Minibinder design against a Vibrionaceae nicotinate-nucleotide adenylyltransferase

An arginine on one of the target's helices marks this site, hydrogen bonding to the binder's backbone beside a stretch of mostly nonpolar surface. The target is nicotinate-nucleotide adenylyltransferase from Vibrionaceae, and the binder is a three-helix protein of 67 residues. All structures and outcomes here are computed predictions, untested by experiment.

Target sequence: MSEALSKSNDKGSTSVNLKKLDELDVGYHDFAPSIERSVRCTWALNMYIQHVYRVNLSDLLVQKIHNINEALGITVQSIDLNDYKHDFTSSETLNRLIEENEYPKFLWICGLDALKDSHFSGWLRSRLTVRAIRNLRVVFVVDSREDYMEVFCDRRARFYQSTMPLQINTCDSLYTESR

Starting binder: MTEEDREALLEAAQEIVEAENKIKETPELRELKFLAAQLIVGVPSEELAKKIFKKLMKLFKKFAKKR

Modelled complex:
């Protein structure tokens, strides 16, 4: 379906974030975690950068996340960073996907091997965090624990401590006391 | 969890969002968002929920005092 239809909707206002907190059905005392609440929290709490392991993303779960975002008027897209390694600063397509927009967008980012290049990772981190992209929510899809450690946990990495787990009811997404 | 605890959670979440500066999101603010999100989304046991709530309120009080 055309991106023009998505852009004609007023999805980029701060009203998306404010309305969601007032309307959330909080489930902490019923102990039945909900993917709908997870998606709504991504927007309502401004959880701009999250991550998830690919092995925890079934096709059914991905479709559910897409359907919930779409019901809220949010465009869902995905990119593979390896497609942009050679021209990331000049790629019109990549820049359009991650720039500030008038409409809300949920973006899956795959291909984290590309972020081993510190120039690419520094450029991307700057675009996602310093430039105040209010209408974008990013989830990095991580293929291995090694990639996760290298991209987000190495003190020298550009994305060091820059992410939160996507809340999908797995043990690697939950708080532990040692954290 | 009581209705009072639910209201305290929602008040904290609202203040966390209102205090946010996208350009200057800090690890402290991200941790507050993460803890609040877990409680709002739901966790698998009451014992874990109580631990997270205690941690969230402790960190939130410290955060709010700085502001």
């Amino acid at each position: 379906m055309s991106e023009a239809l998505s852009k004609s909707n007023d999805k980029g206002s701060t009203s998306v974030n404010l309305k969601k907190l007032d309307e959330l059905d909080v489930g902490y005392h019923d102990f039945a975690p909900s993917i709908e609440r997870s998606v709504r929290c991504t927007w309502a709490l401004n959880m701009y950068i999250q991550h998830v392991y690919r092995v925890n993303l079934s096709d059914l779960l991905v479709q559910k996340i897409h359907n919930i975002n779409e019901a809220l008027g949010i465009t869902v897209q995905s990119i593979d960073l390896n497609d942009y390694k050679h021209d990331f600063t000049s790629s019109e397509t990549l820049n359009r996907l991650i720039e500030e927009n008038e409409y809300p967008k949920f973006l899956w980012i795959c291909g984290l091997d590309a972020l081993k290049d510190s120039h690419f990772s520094g450029w991307l981190r700057s675009r996602l965090t310093v430039r105040a992209i209010r209408n974008l929510r990013v989830v990095f899809v991580v293929d291995s624990r090694e990639d996760y450690m290298e991209v987000f946990c190495d003190r020298r990495a550009r994305f060091y401590q820059s992410t939160m787990p996507l809340q999908i009811n797995t043990c690697d997404s939950l708080y532990t006391e040692s954290r | 969890m009581t209705e009072e605890d639910r209201e305290a959670l929602l008040e904290a979440a609202q203040e966390i969002v209102e205090a946010e500066n996208k350009i200057k999101e800090t690890p402290e603010l991200r941790e507050l968002k993460f803890l609040a999100a877990q409680l709002i989304v739901g966790v698998p046991s009451e014992e874990l929920a109580k631990k997270i709530f205690k941690k969230l309120m402790k960190l939130f009080k410290k955060f709010a005092k700085k502001r």

The arginine is target R37, and it meets binder I40 and V41 at the end of helix 2. Each round makes one or more swaps in the parent, the best binder so far, and is judged against it.

Round 1 makes N21→E + A64→M, and predicted binding is improved. Neither the loop position 21 nor position 64 in helix 3 touches the target steadily before or after, so the contacts do not explain the gain. Both swaps carry forward.

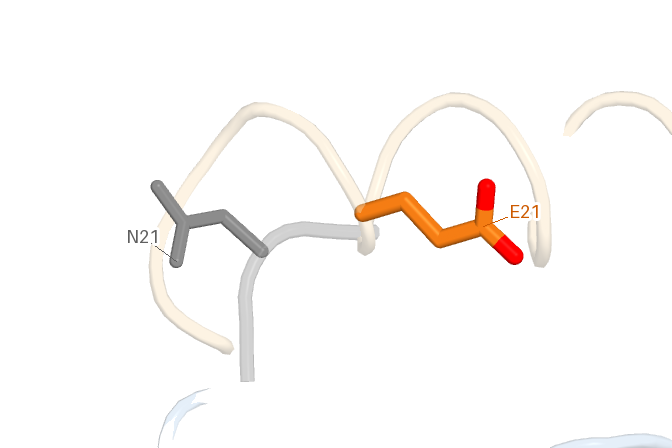
N21→E, with no target residue near enough to draw; close-ups show old side chains in gray, new ones in orange and target residues in blue. The close-ups each come from a single predicted structure, whose polar contacts are dashed; the description keeps to bonds found in a majority of the models.

Round 2, K33→A + L35→F in helix 2, is expected to reduce affinity sharply, and the parent stays. K33 hydrogen bonds to the backbone of target L45 and N46 and lies against M164, while L35 has no steady contact. The variant cannot be placed with confidence. Losing the lysine's reach and amine is a plausible cause, though the added ring may share the blame.

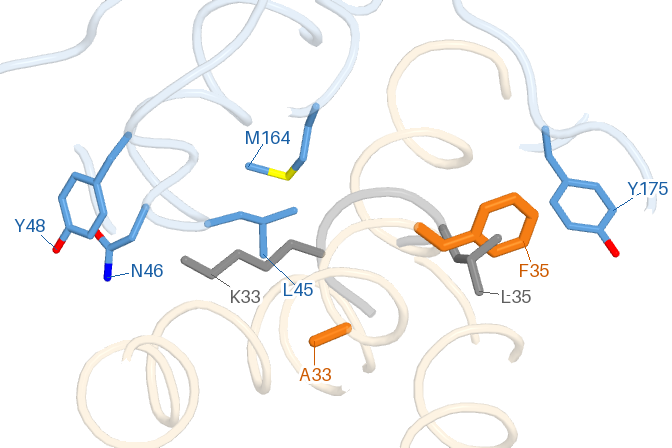
K33→A + L35→F overlaid on the parent's pose, near target L45, N46 and M164.

In round 3, R6→K + L39→V leaves predicted binding essentially unchanged and is not kept. The binder shifts, bringing K6 of helix 1 against the like-charged target R37, while binder E3 and E7 form salt bridges to that arginine. V39 keeps a backbone hydrogen bond to target Y28 but loses the leucine's packing. Gains and losses may cancel.

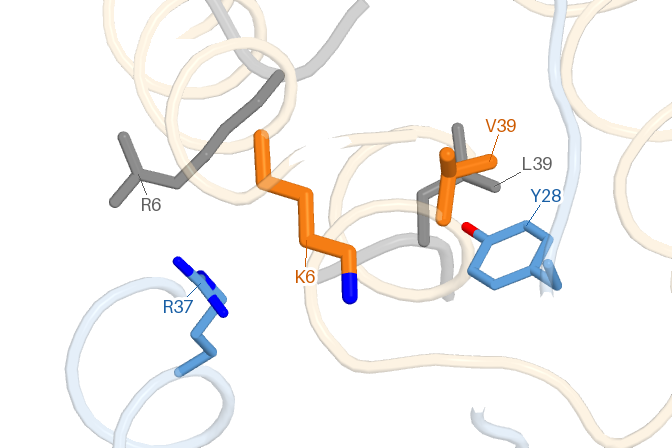
R6→K + L39→V near target Y28 and R37, with the parent overlaid on the new pose.

Round 4 tries L10→F, which is predicted to be harmless but no help. The leucine in helix 1 touches target V26, and the ring also reaches L21 and D22, while binder A49 loses touch with target Y28. The parent keeps L10.

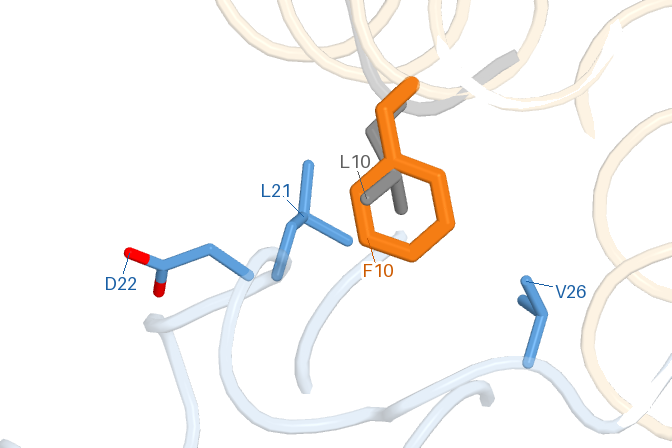
L10→F beside target L21, D22 and V26.

With V43→A in round 5, predicted binding is about the same, and the swap is dropped. This loop residue gives up backbone hydrogen bonds to target Y28 and D30 and only grazes F31 to P33. A new salt bridge from binder E31 to target R179 may compensate.

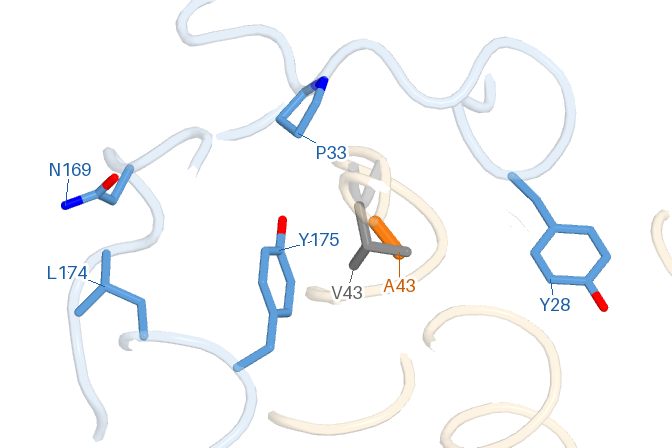
V43→A with target Y28, P33 and L174.

Round 6 combines Q14→I + E20→Q + Q38→R + I40→E, with little expected effect on affinity. In a shifted pose, I14 rests on target A44, position 20 loses its hydrogen bond to N46, and position 38 moves from L174 to Q167. E40 still touches target C41 but lacks the isoleucine's contact with L24 and backbone bonds to G27 and R37. None is kept.

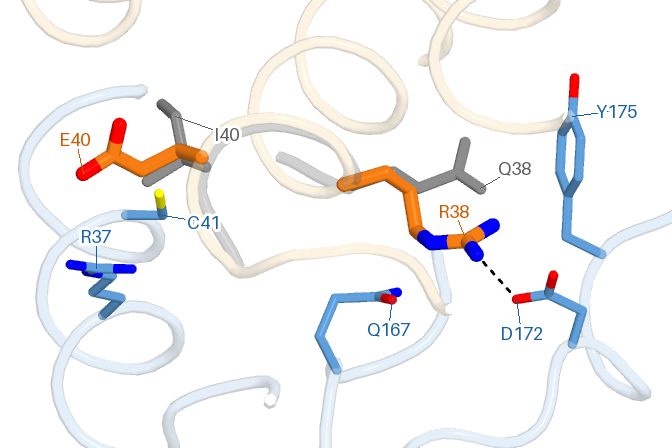
I40→E + Q38→R near target R37, C41 and Q167, with the parent overlaid on the new pose.

Round 7, V43→P + P44→N, is predicted to be neutral, so the parent stands. Proline has no backbone NH to donate, and position 43 trades its bonds to target Y28 and D30 for packing on F31. As the binder shifts, position 44 leaves target N169 and L174 to touch P33 and bond to the backbone of F31. The loop seems able to settle in several ways.

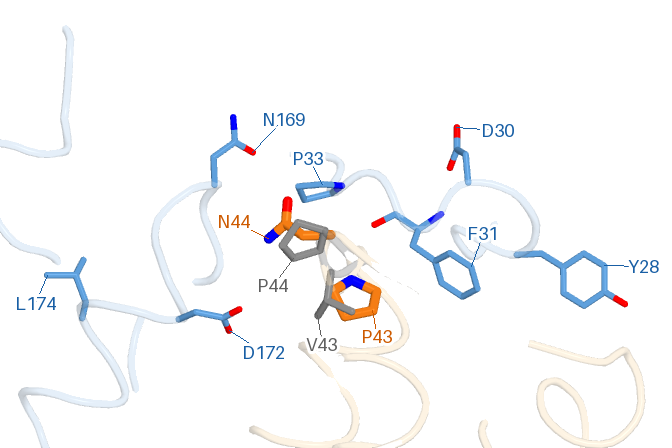
P44→N + V43→P among target Y28, D30, F31 and P33.

Round 8 makes I40→K, which is predicted to destabilize the complex severely and is discarded. The isoleucine sits against target L24 and C41, with its backbone bonded to G27 and R37; the lysine variant has no reliable placement. Since glutamate is tolerated here among the swaps of round 6, the likely problem is a positive charge near R37, beyond any loss of nonpolar packing.

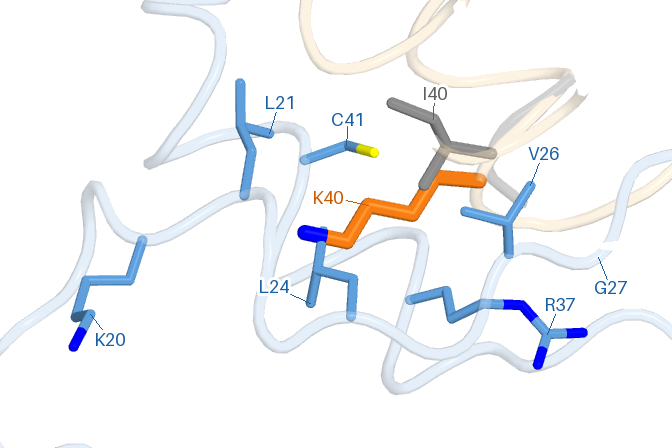
I40→K overlaid on the parent's pose, near target L24, R37 and C41.

K55→W, in round 9, neither boosts nor diminishes predicted binding appreciably. The lysine in helix 3 has no steady partner, whereas tryptophan lies against target Y175, and binder E31 pairs with target R179. These additions bring no clear return, and K55 stays.

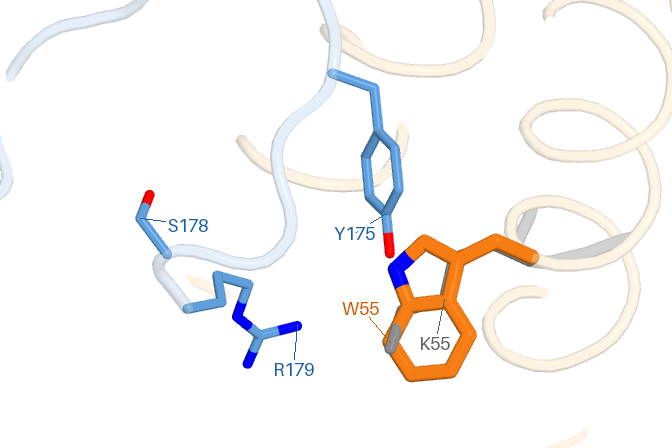
K55→W beside target Y175, S178 and R179.

Round 10 tests F34→T, and it is expected to enhance affinity. The phenylalanine in helix 2 spreads over target M164, P165, Q167 and Y175, while threonine touches only P165. The lost contacts do not explain the gain, but a smaller side chain may let the helix seat better. T34 joins the parent.

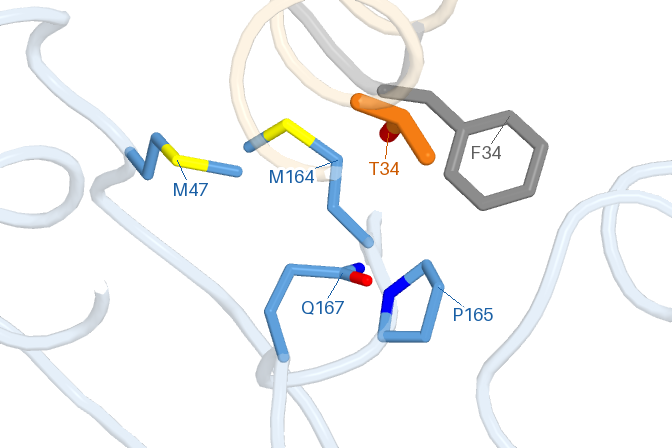
F34→T near target M164, P165 and Q167, with the old binder overlaid on the new pose.

In round 11, D5→A + L10→W + E15→R + L48→D is predicted to be harmful and is set aside. A5 stays on target L24. Position 10, which in this parent lies on target R40, A44 and L45, exchanges L45 for C41. Position 15 loses a hydrogen bond to target S15 and rests on V16, and position 48 in helix 3 loses its packing on L174 and Y175. Putting a charge in place of that leucine is a reasonable suspect, but it is not tested alone.

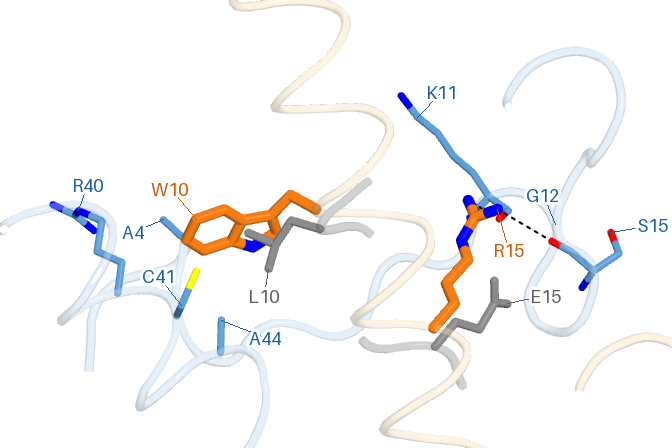
L10→W + E15→R with target S15, R40, C41 and A44.

Round 12 makes A12→V + T34→F + I40→F + P44→S, and predicted binding is reduced. V12 loses the alanine's contact with target V16 and L21, and S44 only brushes the target. F34 reaches target P165, Q167 and R179, and F40 adds L24 and V26, but binder K33 comes off target L45 and binder A37 off target C41. The rings may hold helix 2 away, which would fit round 10. The parent is retained.

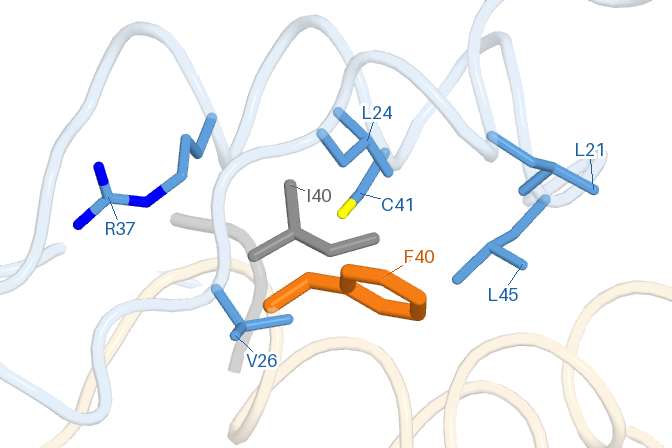
I40→F among target L24, V26, R37 and C41.

Round 13, E21→H + A37→M + V41→M + G42→W, is predicted to diminish binding greatly and goes no further. E21, which by now hydrogen bonds to target N46 and Y48, gives way to a histidine that merely grazes R134. M37 extends to target S38 and Q167, M41 loses the valine's backbone bond to S34, W42 meets P33, and the binder shifts. Crowding and lost hydrogen bonds could both contribute.

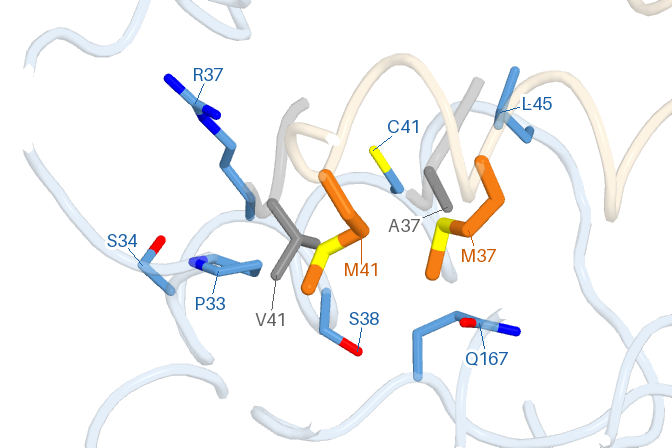
V41→M + A37→M near target S34, S38, C41 and Q167.

In round 14, E3→K + K22→G + R30→L + A37→S is predicted to be helpful. Position 3 loses its salt bridge to target R37, and position 22 stays out of contact. L30 keeps the arginine's packing on target S162 and M164 without its backbone bond to Q161, and S37, like alanine, fits against C41 and M47. Binder V17 gains contact with target N46, and P44 with Y175. Leucine may suit the methionine better than a charged residue does, but no swap can be credited alone. All four carry forward.

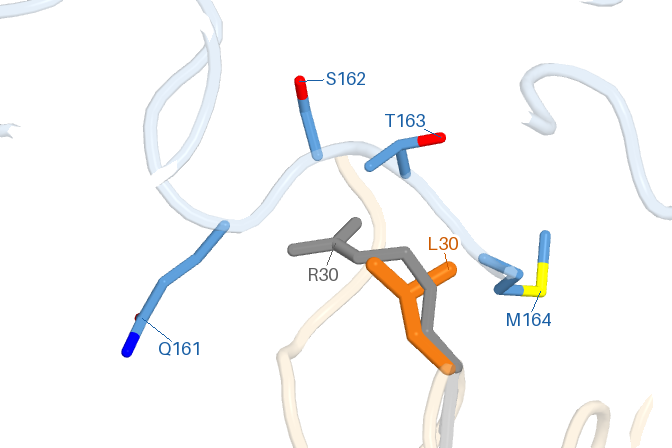
R30→L beside target Q161, S162 and M164.

Round 15 trims two side chains with V41→A + F60→L, and predicted binding barely moves. A41 packs less widely but keeps its backbone bonds to target S34 and R37, suggesting that these matter more than the side chain. L60 in helix 3 loosens the contact with target L21, while binder K61 gains a salt bridge to D22 and binder E7 loses one to R40. Neither swap is kept.

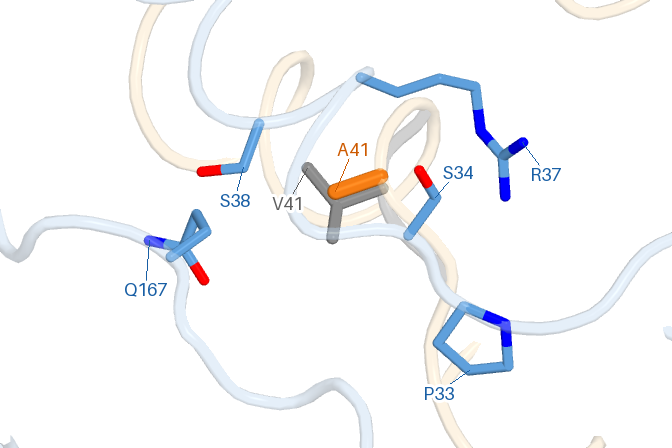
V41→A with target S34, R37 and S38.

Round 16, T2→A, is predicted to make no real difference. This residue near the N-terminus loses a backbone hydrogen bond to target D30, which appears dispensable. The parent keeps T2.

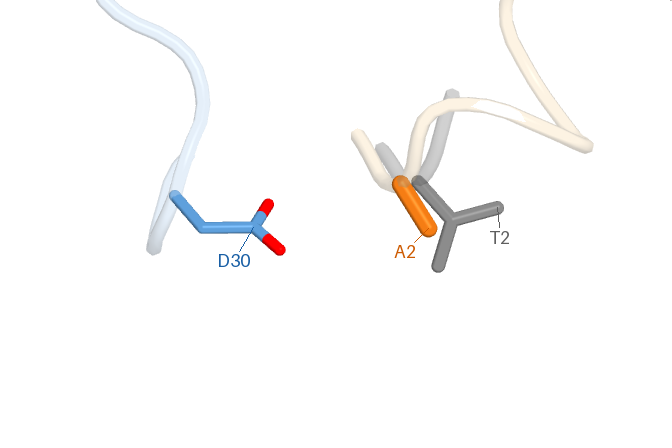
T2→A beside target D30.

The best design is the parent from round 14, carrying E3→K + N21→E + K22→G + R30→L + F34→T + A37→S + A64→M. Its modelled interface is confident, and its predicted binding is greatly improved over the start.

Final binder: MTKEDREALLEAAQEIVEAEEGIKETPELLELKTLASQLIVGVPSEELAKKIFKKLMKLFKKFMKKR

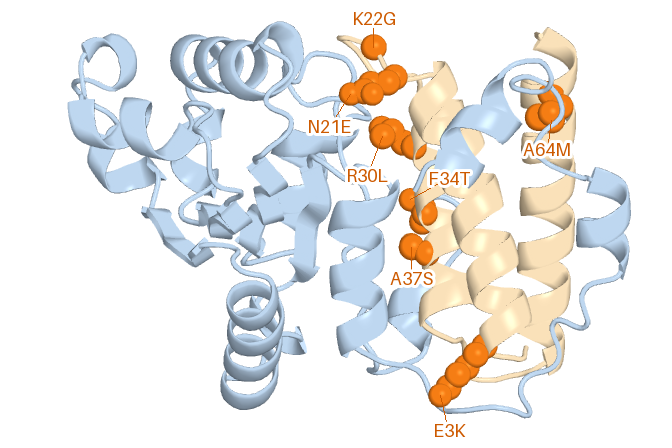
The final complex, with the target pale blue, the binder pale orange and side chains that differ from the start as orange spheres.

The predictions favor a binder whose helix 2 sits close to the target, with the backbone at 40 and 41 bonded to target R37 and, from 41, to S34. They favor isoleucine at 40 against target C41, valine or alanine at 41, a small residue at 37, and threonine over phenylalanine at 34. Lysine at 33 and glutamate at 21 supply hydrogen bonds around target N46 and Y48, though neither is tested alone. Nonpolar side chains cover the rest: binder L10 and V17 on target L45, L30 on M164, L48 on Y175, and F53, M57, F60 and M64 along the patch from V16 to V26. The clearest thing to avoid is lysine at 40. Removing K33, adding bulk at 37, 41 and 42, and placing an acid at 48 are also disfavored, on the weaker evidence of combined swaps. Extra aromatic contact alone, as at 10 or 55, brings no predicted gain.